# Reviewing a nanobody against an acidic helical surface

The site on Streptomyces 4-hydroxy-3-methylbut-2-en-1-yl diphosphate synthase posed a mixed chemical problem. Its helices set nonpolar side chains among glutamates, beside a loop with exposed backbone. A binder had to cover greasy surface while accommodating negative charge and polar groups that are costly to strip of water.

Target sequence, possibly a single domain: MDVYKLAEEVTAGLTGMEVPLRVAVMGCVVNGPGEAREADLGVASGNGKGQIFVKGEVIKTVPESKIVETLIEEAMKLAEQMEADGVASGEPATGTPTVTVS

Starting nanobody: QVQLQESGGGLVQAGGSLRLSCAASGHTISVKIMGWFRQAPGKEREFVGAILLYGDETSYADSVKDRFTISRDNAKNTVYLEMNNLKPEDTAVYYCAASQSARRVGRFEENINYWGQGTQVTVSS

Predicted structure:
């Protein structure tokens, strides 16, 4: 799958979410420590599969056809967690997800 | 821009069954929750039930629990309301609704982004 098209679909699915969630979309599973560690959520896509990372840890591997829905589902879980934790964290920021490609 | 189109309303005898459909079109990937409300003449619109489109949550109003079932067909961008053991008090206009921002079915009612036009359900005694 084209990683730019994947990132576009993920961005579209996250529309309407008002949390500053950082999402990384990577076209290679080799570069584990970089952007995966700095993102809240991410995927490394390759060989018809996607490895899903949350806070730098691989939590599951899914077929390529399930990447977008899995990322949106995990993003929703993280957003709920951030809201639950964020009573004291009132920094308003832009408040929308960001998606990066590498 | 999401458009919602309900169908399946009509007249049914008490004790009967009916299935409503809500087809979503447009930017549907951003919709996280869909659900149903109803409004009887002279009453306020009330929540019926909701389903999470990315996950396994459903929620129902107490008045319809165990009689109504919400399901989804992601390939058709469609949500269904299966209504069984219908009663005259279920008579109402049923509205489909969708949320982009709500992340749990418990947050749906406060976070509606789109409404359908409604479909009439009439339950005769």

Numbering is sequential along each chain, not by an antibody scheme. All structures and binding effects were computed predictions, with no experimental measurement. At each step, a script changed the binder and the variant was compared with the running best.

## Step 1: Ser101Thr

With Ser101Thr, the complex was predicted to form more readily. In CDR3, serine had only grazed target Gly16, whereas threonine rested against it. The added methyl probably filled space beside a residue with no side chain of its own. The change was kept.

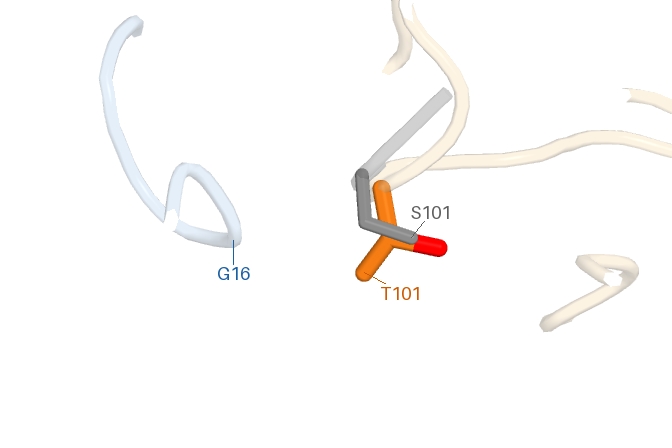
Ser101Thr beside target Gly16, with the old side chain gray, the new one orange and target residues blue. In every panel, a dashed line is a polar contact in that particular model; the text goes by what most predictions agree on, which may be fewer bonds.

## Step 2: Arg103Ile

Introducing Arg103Ile left predicted affinity about the same. This CDR3 position still lay against target Met76, Ala79 and Glu80 but lost its salt bridges to Glu80 and Glu83. Charge here seemed dispensable, perhaps because binder Arg104 picked up Glu83. The running best kept arginine.

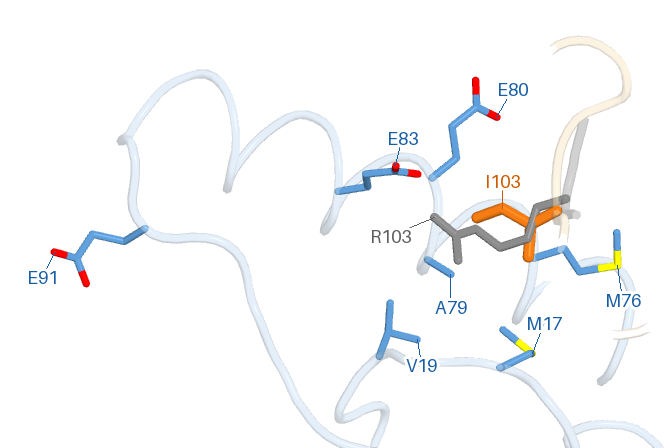
Arg103Ile with target Met76, Ala79, Glu80 and Glu83.

## Step 3: Leu52Met/Tyr54Trp

Leu52Met/Tyr54Trp made the modelled binding far worse, and the variant could not be placed reliably. In CDR2, Leu52 had touched target Met76, while Tyr54 had covered Glu69, Ile72, Glu73 and Met76. The larger indole may not have fitted that helix face, though the methionine could also have been responsible.

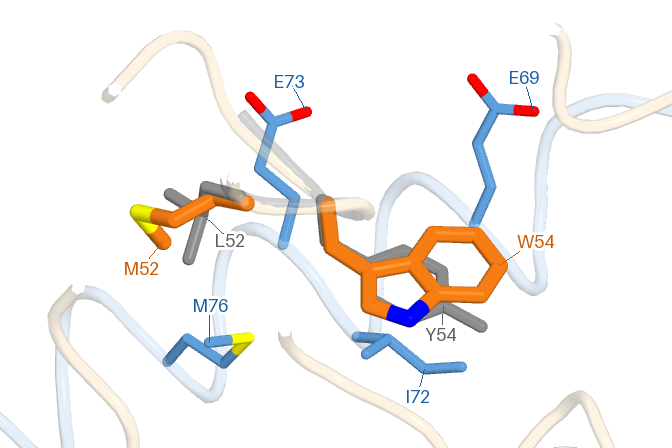
Leu52Met/Tyr54Trp with target Glu69, Ile72, Glu73 and Met76.

## Step 4: Lys32Pro/Arg103Asn

With Lys32Pro/Arg103Asn, the binder ranked far below the running best in predicted binding, with no dependable pose. Lys32 in CDR1 had hydrogen-bonded to the backbone of target Gly13 and Thr15 and lain against Met17 and Met76. Proline cannot donate such bonds, and asparagine offered less nonpolar surface than the isoleucine tolerated at 103. Either could have mattered.

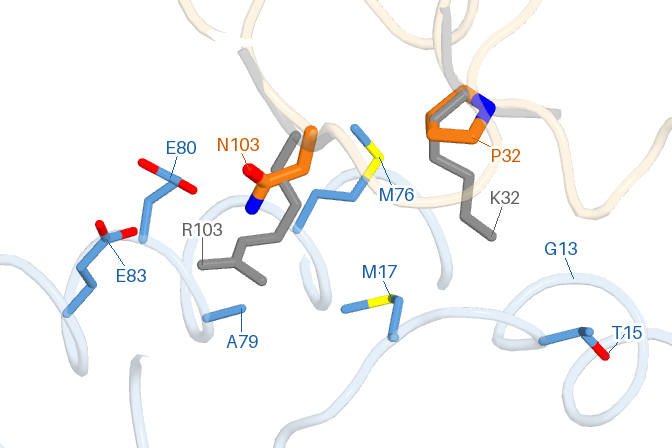
Lys32Pro/Arg103Asn laid onto the earlier design's pose, with target Gly13, Thr15, Met76, Glu80 and Glu83.

## Step 5: Lys32Ala/Tyr54Ile

After Lys32Ala/Tyr54Ile, the complex was expected to form far less readily, and its arrangement was uncertain. Alanine lacked lysine's reach to the target loop, and isoleucine lacked the broad ring that had covered the helix. Together they plausibly weakened the hold on either side of target Met76.

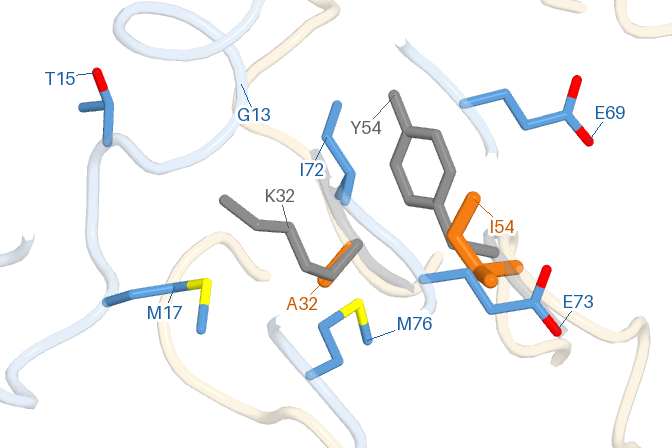
Lys32Ala/Tyr54Ile laid onto the earlier design's pose, with target Gly13, Thr15, Ile72 and Met76.

## Step 6: Ile29Val/Tyr54Phe

Introducing Ile29Val/Tyr54Phe sharply decreased predicted affinity. The shorter Val29 in CDR1 kept target Ala12 and Gly13 but lost Glu9 and Ile72, and binder Arg103 no longer packed against target Glu80. Phe54 retained all of tyrosine's neighbours. The contacts pointed toward position 29, without excluding a role for the missing hydroxyl.

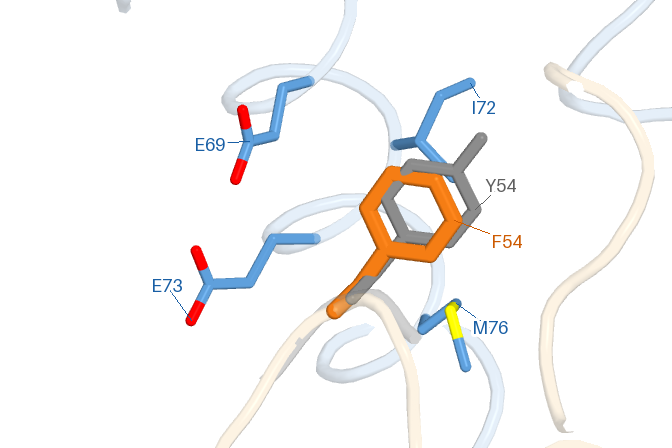
Tyr54Phe with target Glu69, Ile72, Glu73 and Met76.

## Step 7: Arg103Tyr/Arg104Gly

Arg103Tyr/Arg104Gly made the binder bind better in the model. Tyr103 lay across target Met17, Met76, Ala79, Glu80 and Glu83 and hydrogen-bonded to the backbone of Glu18. Gly104 merely brushed target Glu80.

The arginines' salt bridges disappeared, binder Leu52 left target Met76, and binder Glu57 came close to the like-charged target Glu80. A ring spanning helix and loop may have outweighed these costs, though glycine's contribution was not separable. Both changes were carried forward.

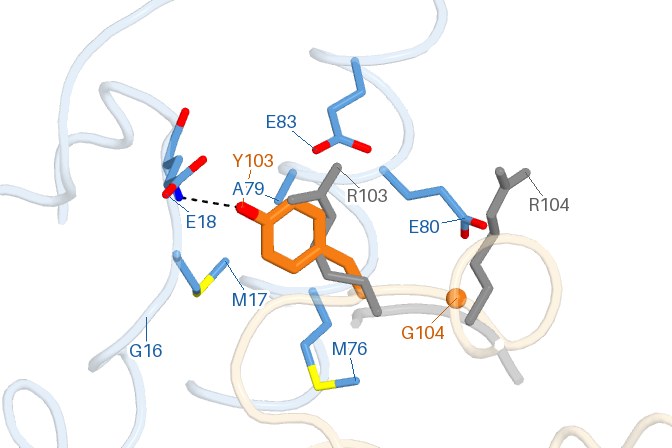
Arg103Tyr/Arg104Gly with target Met17, Glu18, Met76, Ala79, Glu80 and Glu83.

## Step 8: Gln100Leu/Thr101Ser

With Gln100Leu/Thr101Ser, predicted binding ranked below the running best. In CDR3, Leu100 settled on target Gly16, which glutamine had only skimmed, but Ser101 loosened there. Binder Tyr103 traded target Met17 and Met76 for Val19, while binder Ala102 took up Met17. The loop appeared to have shifted unfavorably, consistent with undoing step 1.

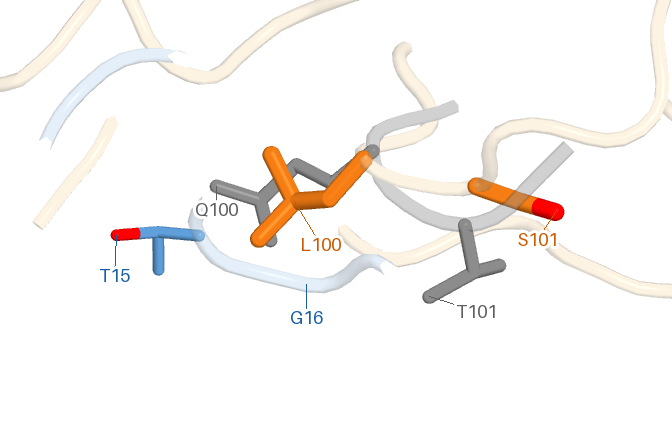
Gln100Leu/Thr101Ser with target Thr15 and Gly16.

## Step 9: Ile29Gln/Tyr103Leu

Given Ile29Gln/Tyr103Leu, the complex was predicted to form far less readily, and no trustworthy pose emerged. Glutamine put a polar amide where isoleucine had met target Ala12 and Gly13. Leucine had no hydroxyl to offer the target Glu18 backbone. Either loss could have contributed.

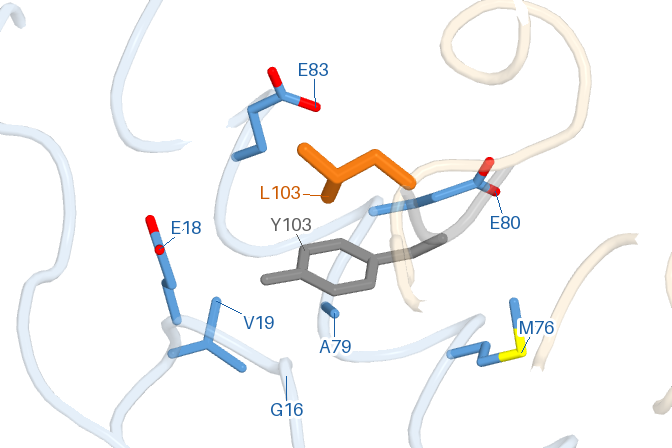
Tyr103Leu with target Glu18, Met76, Ala79, Glu80 and Glu83.

## Step 10: Gly55Leu/Gln100Glu

Introducing Gly55Leu/Gln100Glu greatly decreased computed affinity. Leu55 in CDR2 reached target Glu73, Met76 and Lys77, where glycine had hardly touched Glu73, and binder Lys76 gained a salt bridge to target Glu69. Glu100 stayed at the edge of the target loop.

However, binder Tyr103 lost target Met17 and its bond to Glu18. The added bulk may have shifted the binder, or the added acid may have been unwelcome on an acidic target.

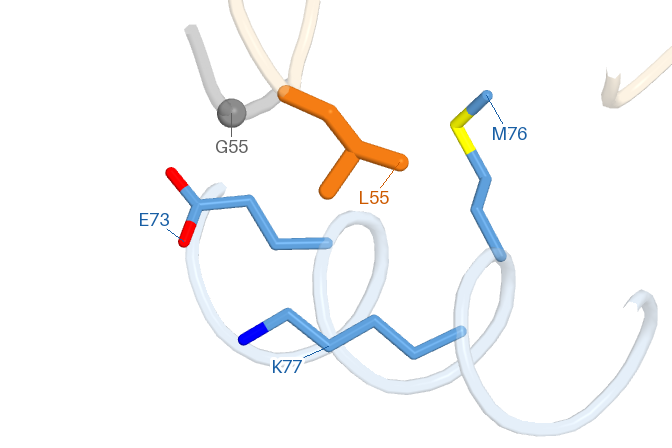
Gly55Leu with target Glu73, Met76 and Lys77.

## Step 11: His27Ile/Ile29Leu

His27Ile/Ile29Leu made predicted binding far worse. In CDR1, His27 had leaned on target Ala12, but Ile27 found no lasting contact. Leu29 kept Ala12 and exchanged Gly13 for Glu9. Since leucine and isoleucine are equally large, branching may have mattered at 29, although position 27 could also account for the loss.

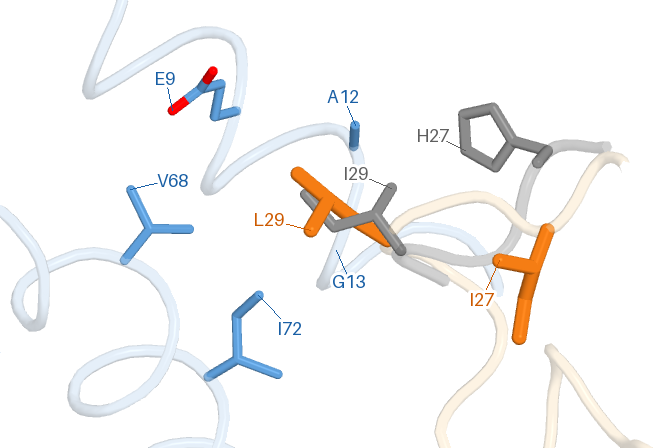
His27Ile/Ile29Leu with target Glu9, Ala12, Gly13 and Ile72.

## Step 12: Lys32Trp/Gly104Asn

With Lys32Trp/Gly104Asn, the binder ranked below the running best in modelled binding. Trp32 kept the backbone bond to target Gly13 and added contact with Leu14, but lost the bond to Thr15. Asn104 hydrogen-bonded to target Glu80. Meanwhile, binder Thr101 left target Gly16 and binder Tyr103 left target Met76. The indole seemed only a partial substitute for lysine, though asparagine may have disturbed CDR3.

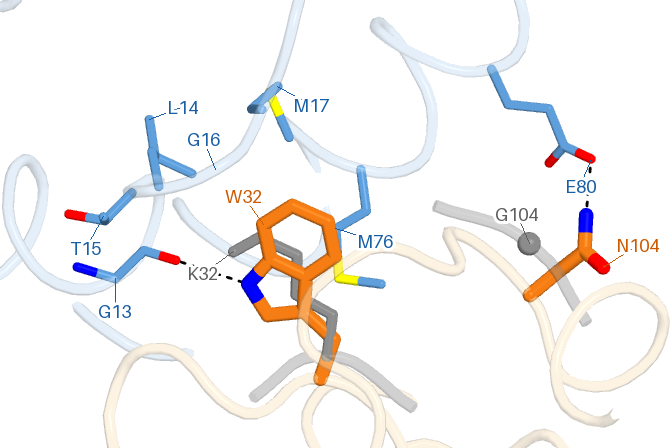
Lys32Trp/Gly104Asn with target Gly13, Leu14, Thr15, Met17, Met76 and Glu80.

## Step 13: Arg107Leu

After Arg107Leu, the complex was predicted to form far less readily, with no reliable placement. Arg107 in CDR3 had formed a salt bridge with target Glu83, which leucine could not replace. With the arginines at 103 and 104 already gone, this positive charge was probably an important anchor.

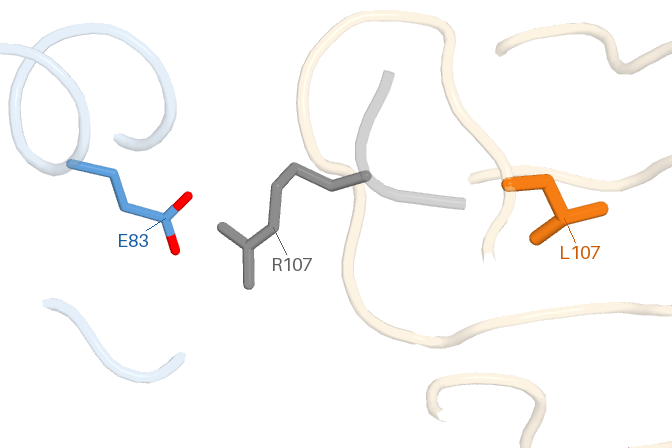
Arg107Leu laid onto the earlier design's pose, with target Glu83.

## Step 14: Tyr54Arg/Tyr103Arg

Introducing Tyr54Arg/Tyr103Arg steeply decreased expected affinity and left the pose unresolved. Both tyrosines had covered target Met76 and nearby glutamates. Arginine suited those acids in charge, but apparently could not replace the rings' packing. It had served at 103 earlier, which cast suspicion on position 54, although Arg104 had then been present too.

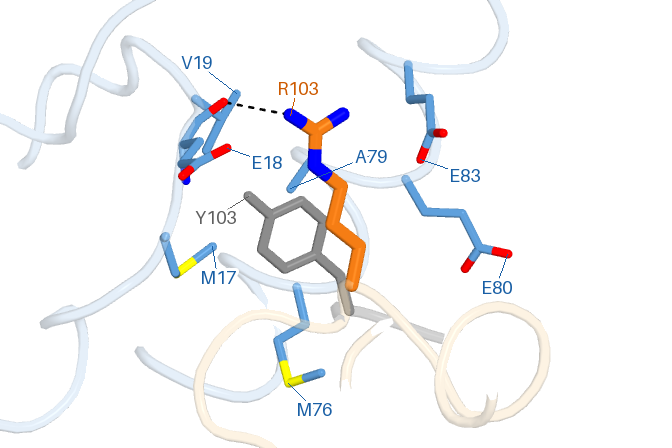
Tyr103Arg with target Met17, Glu18, Met76, Glu80 and Glu83.

## Step 15: His27Leu/Gln100Leu

His27Leu/Gln100Leu made the binder bind better in the prediction. Position 27 moved from target Ala12 to Thr15, and Leu100 sat against Gly16. Binder Thr101 shifted from target Gly16 to Glu18, and binder Glu57 was no longer close to target Glu80. Nonpolar cover for the target loop and reduced repulsion may both have helped. Neither change was tested alone, and both were kept.

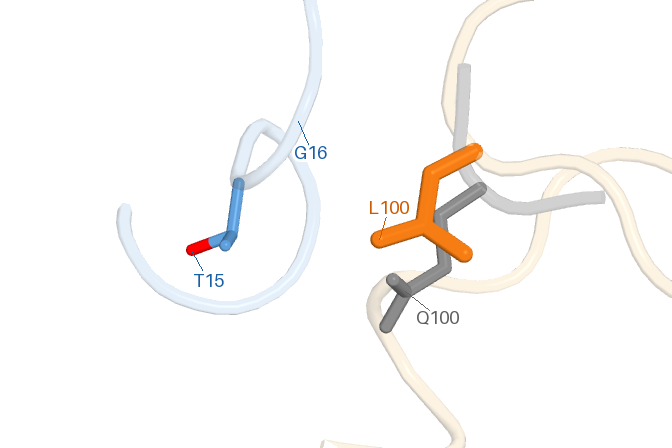
Gln100Leu with target Thr15 and Gly16.

## Step 16: Ile29Val/Lys32Asn

With Ile29Val/Lys32Asn, predicted binding fell far below the running best, and the binder had no convincing position. Ile29 had been touching target Ala12, Gly13 and Ile72, while Lys32 had bonded to the Gly13 and Thr15 backbone. Asparagine can donate hydrogen bonds, but both replacements were shorter and may have fallen short of these partners.

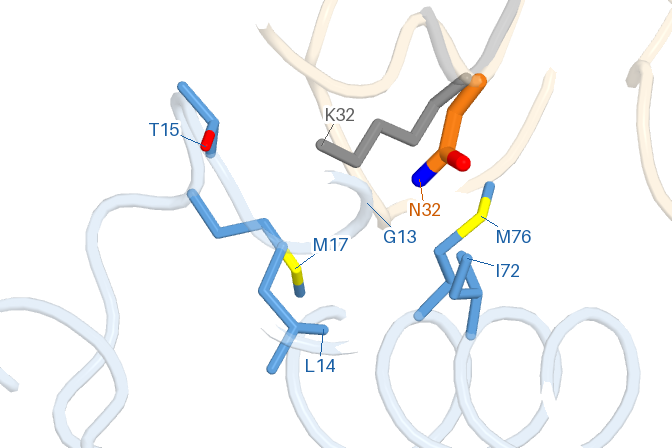
Ile29Val/Lys32Asn at position 32, laid onto the earlier design's pose, with target Gly13, Thr15, Met17 and Met76.

## Step 17: Thr101Ser

Following Thr101Ser, the complex was expected to form less readily. Serine lost threonine's contact with target Glu18 and only grazed Gly16 and Met76. Binder Tyr103 slipped from target Met17, Met76 and Glu80 toward Val19, much as in step 8. This isolated change suggested that threonine's methyl helped hold CDR3 in place.

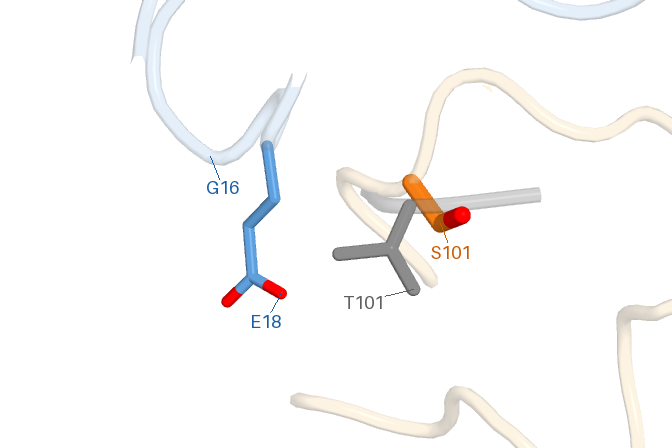
Thr101Ser with target Gly16 and Glu18.

## The final design

The best design came from step 15 and carried His27Leu/Gln100Leu/Ser101Thr/Arg103Tyr/Arg104Gly. Its predicted binding was far better than the starting nanobody's, and its interface was modelled with confidence.

Final sequence: QVQLQESGGGLVQAGGSLRLSCAASGLTISVKIMGWFRQAPGKEREFVGAILLYGDETSYADSVKDRFTISRDNAKNTVYLEMNNLKPEDTAVYYCAASLTAYGVGRFEENINYWGQGTQVTVSS

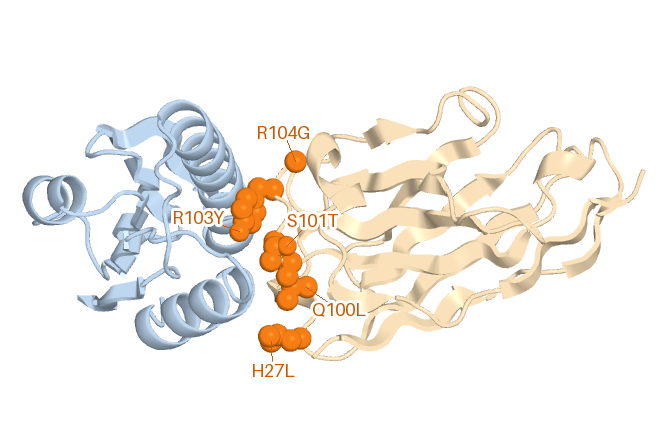
The whole final complex, with the target pale blue, the binder pale orange and the side chains that differ from the start as orange spheres.

## What this target wants

The predictions favored a binder that surrounded target Met76 with Lys32, Leu52, Tyr54 and Tyr103 while also holding the neighbouring loop. Position 32 appeared to need a long hydrogen-bond donor for the Gly13 and Thr15 backbone. Tyrosine suited the helix at 54 and linked helix to loop at 103, alongside Gly104. Isoleucine at 29 fitted against target Ala12, Gly13 and Ile72. Leucines at 27 and 100 were favored together along the target loop.

The clearest evidence, from single changes, supported threonine over serine at 101 and arginine at 107 to meet target Glu83. Positive charge was not favored everywhere, since the binder improved in the model without it at 103 and 104.

The predictions argued against replacing Ile29, Lys32 or Tyr54, even conservatively, and against combining bulk at 55 with an acid at 100, although all these warnings came from paired changes. They also disfavored variants that gained new contacts while pulling Tyr103 away from target Met17 or Met76.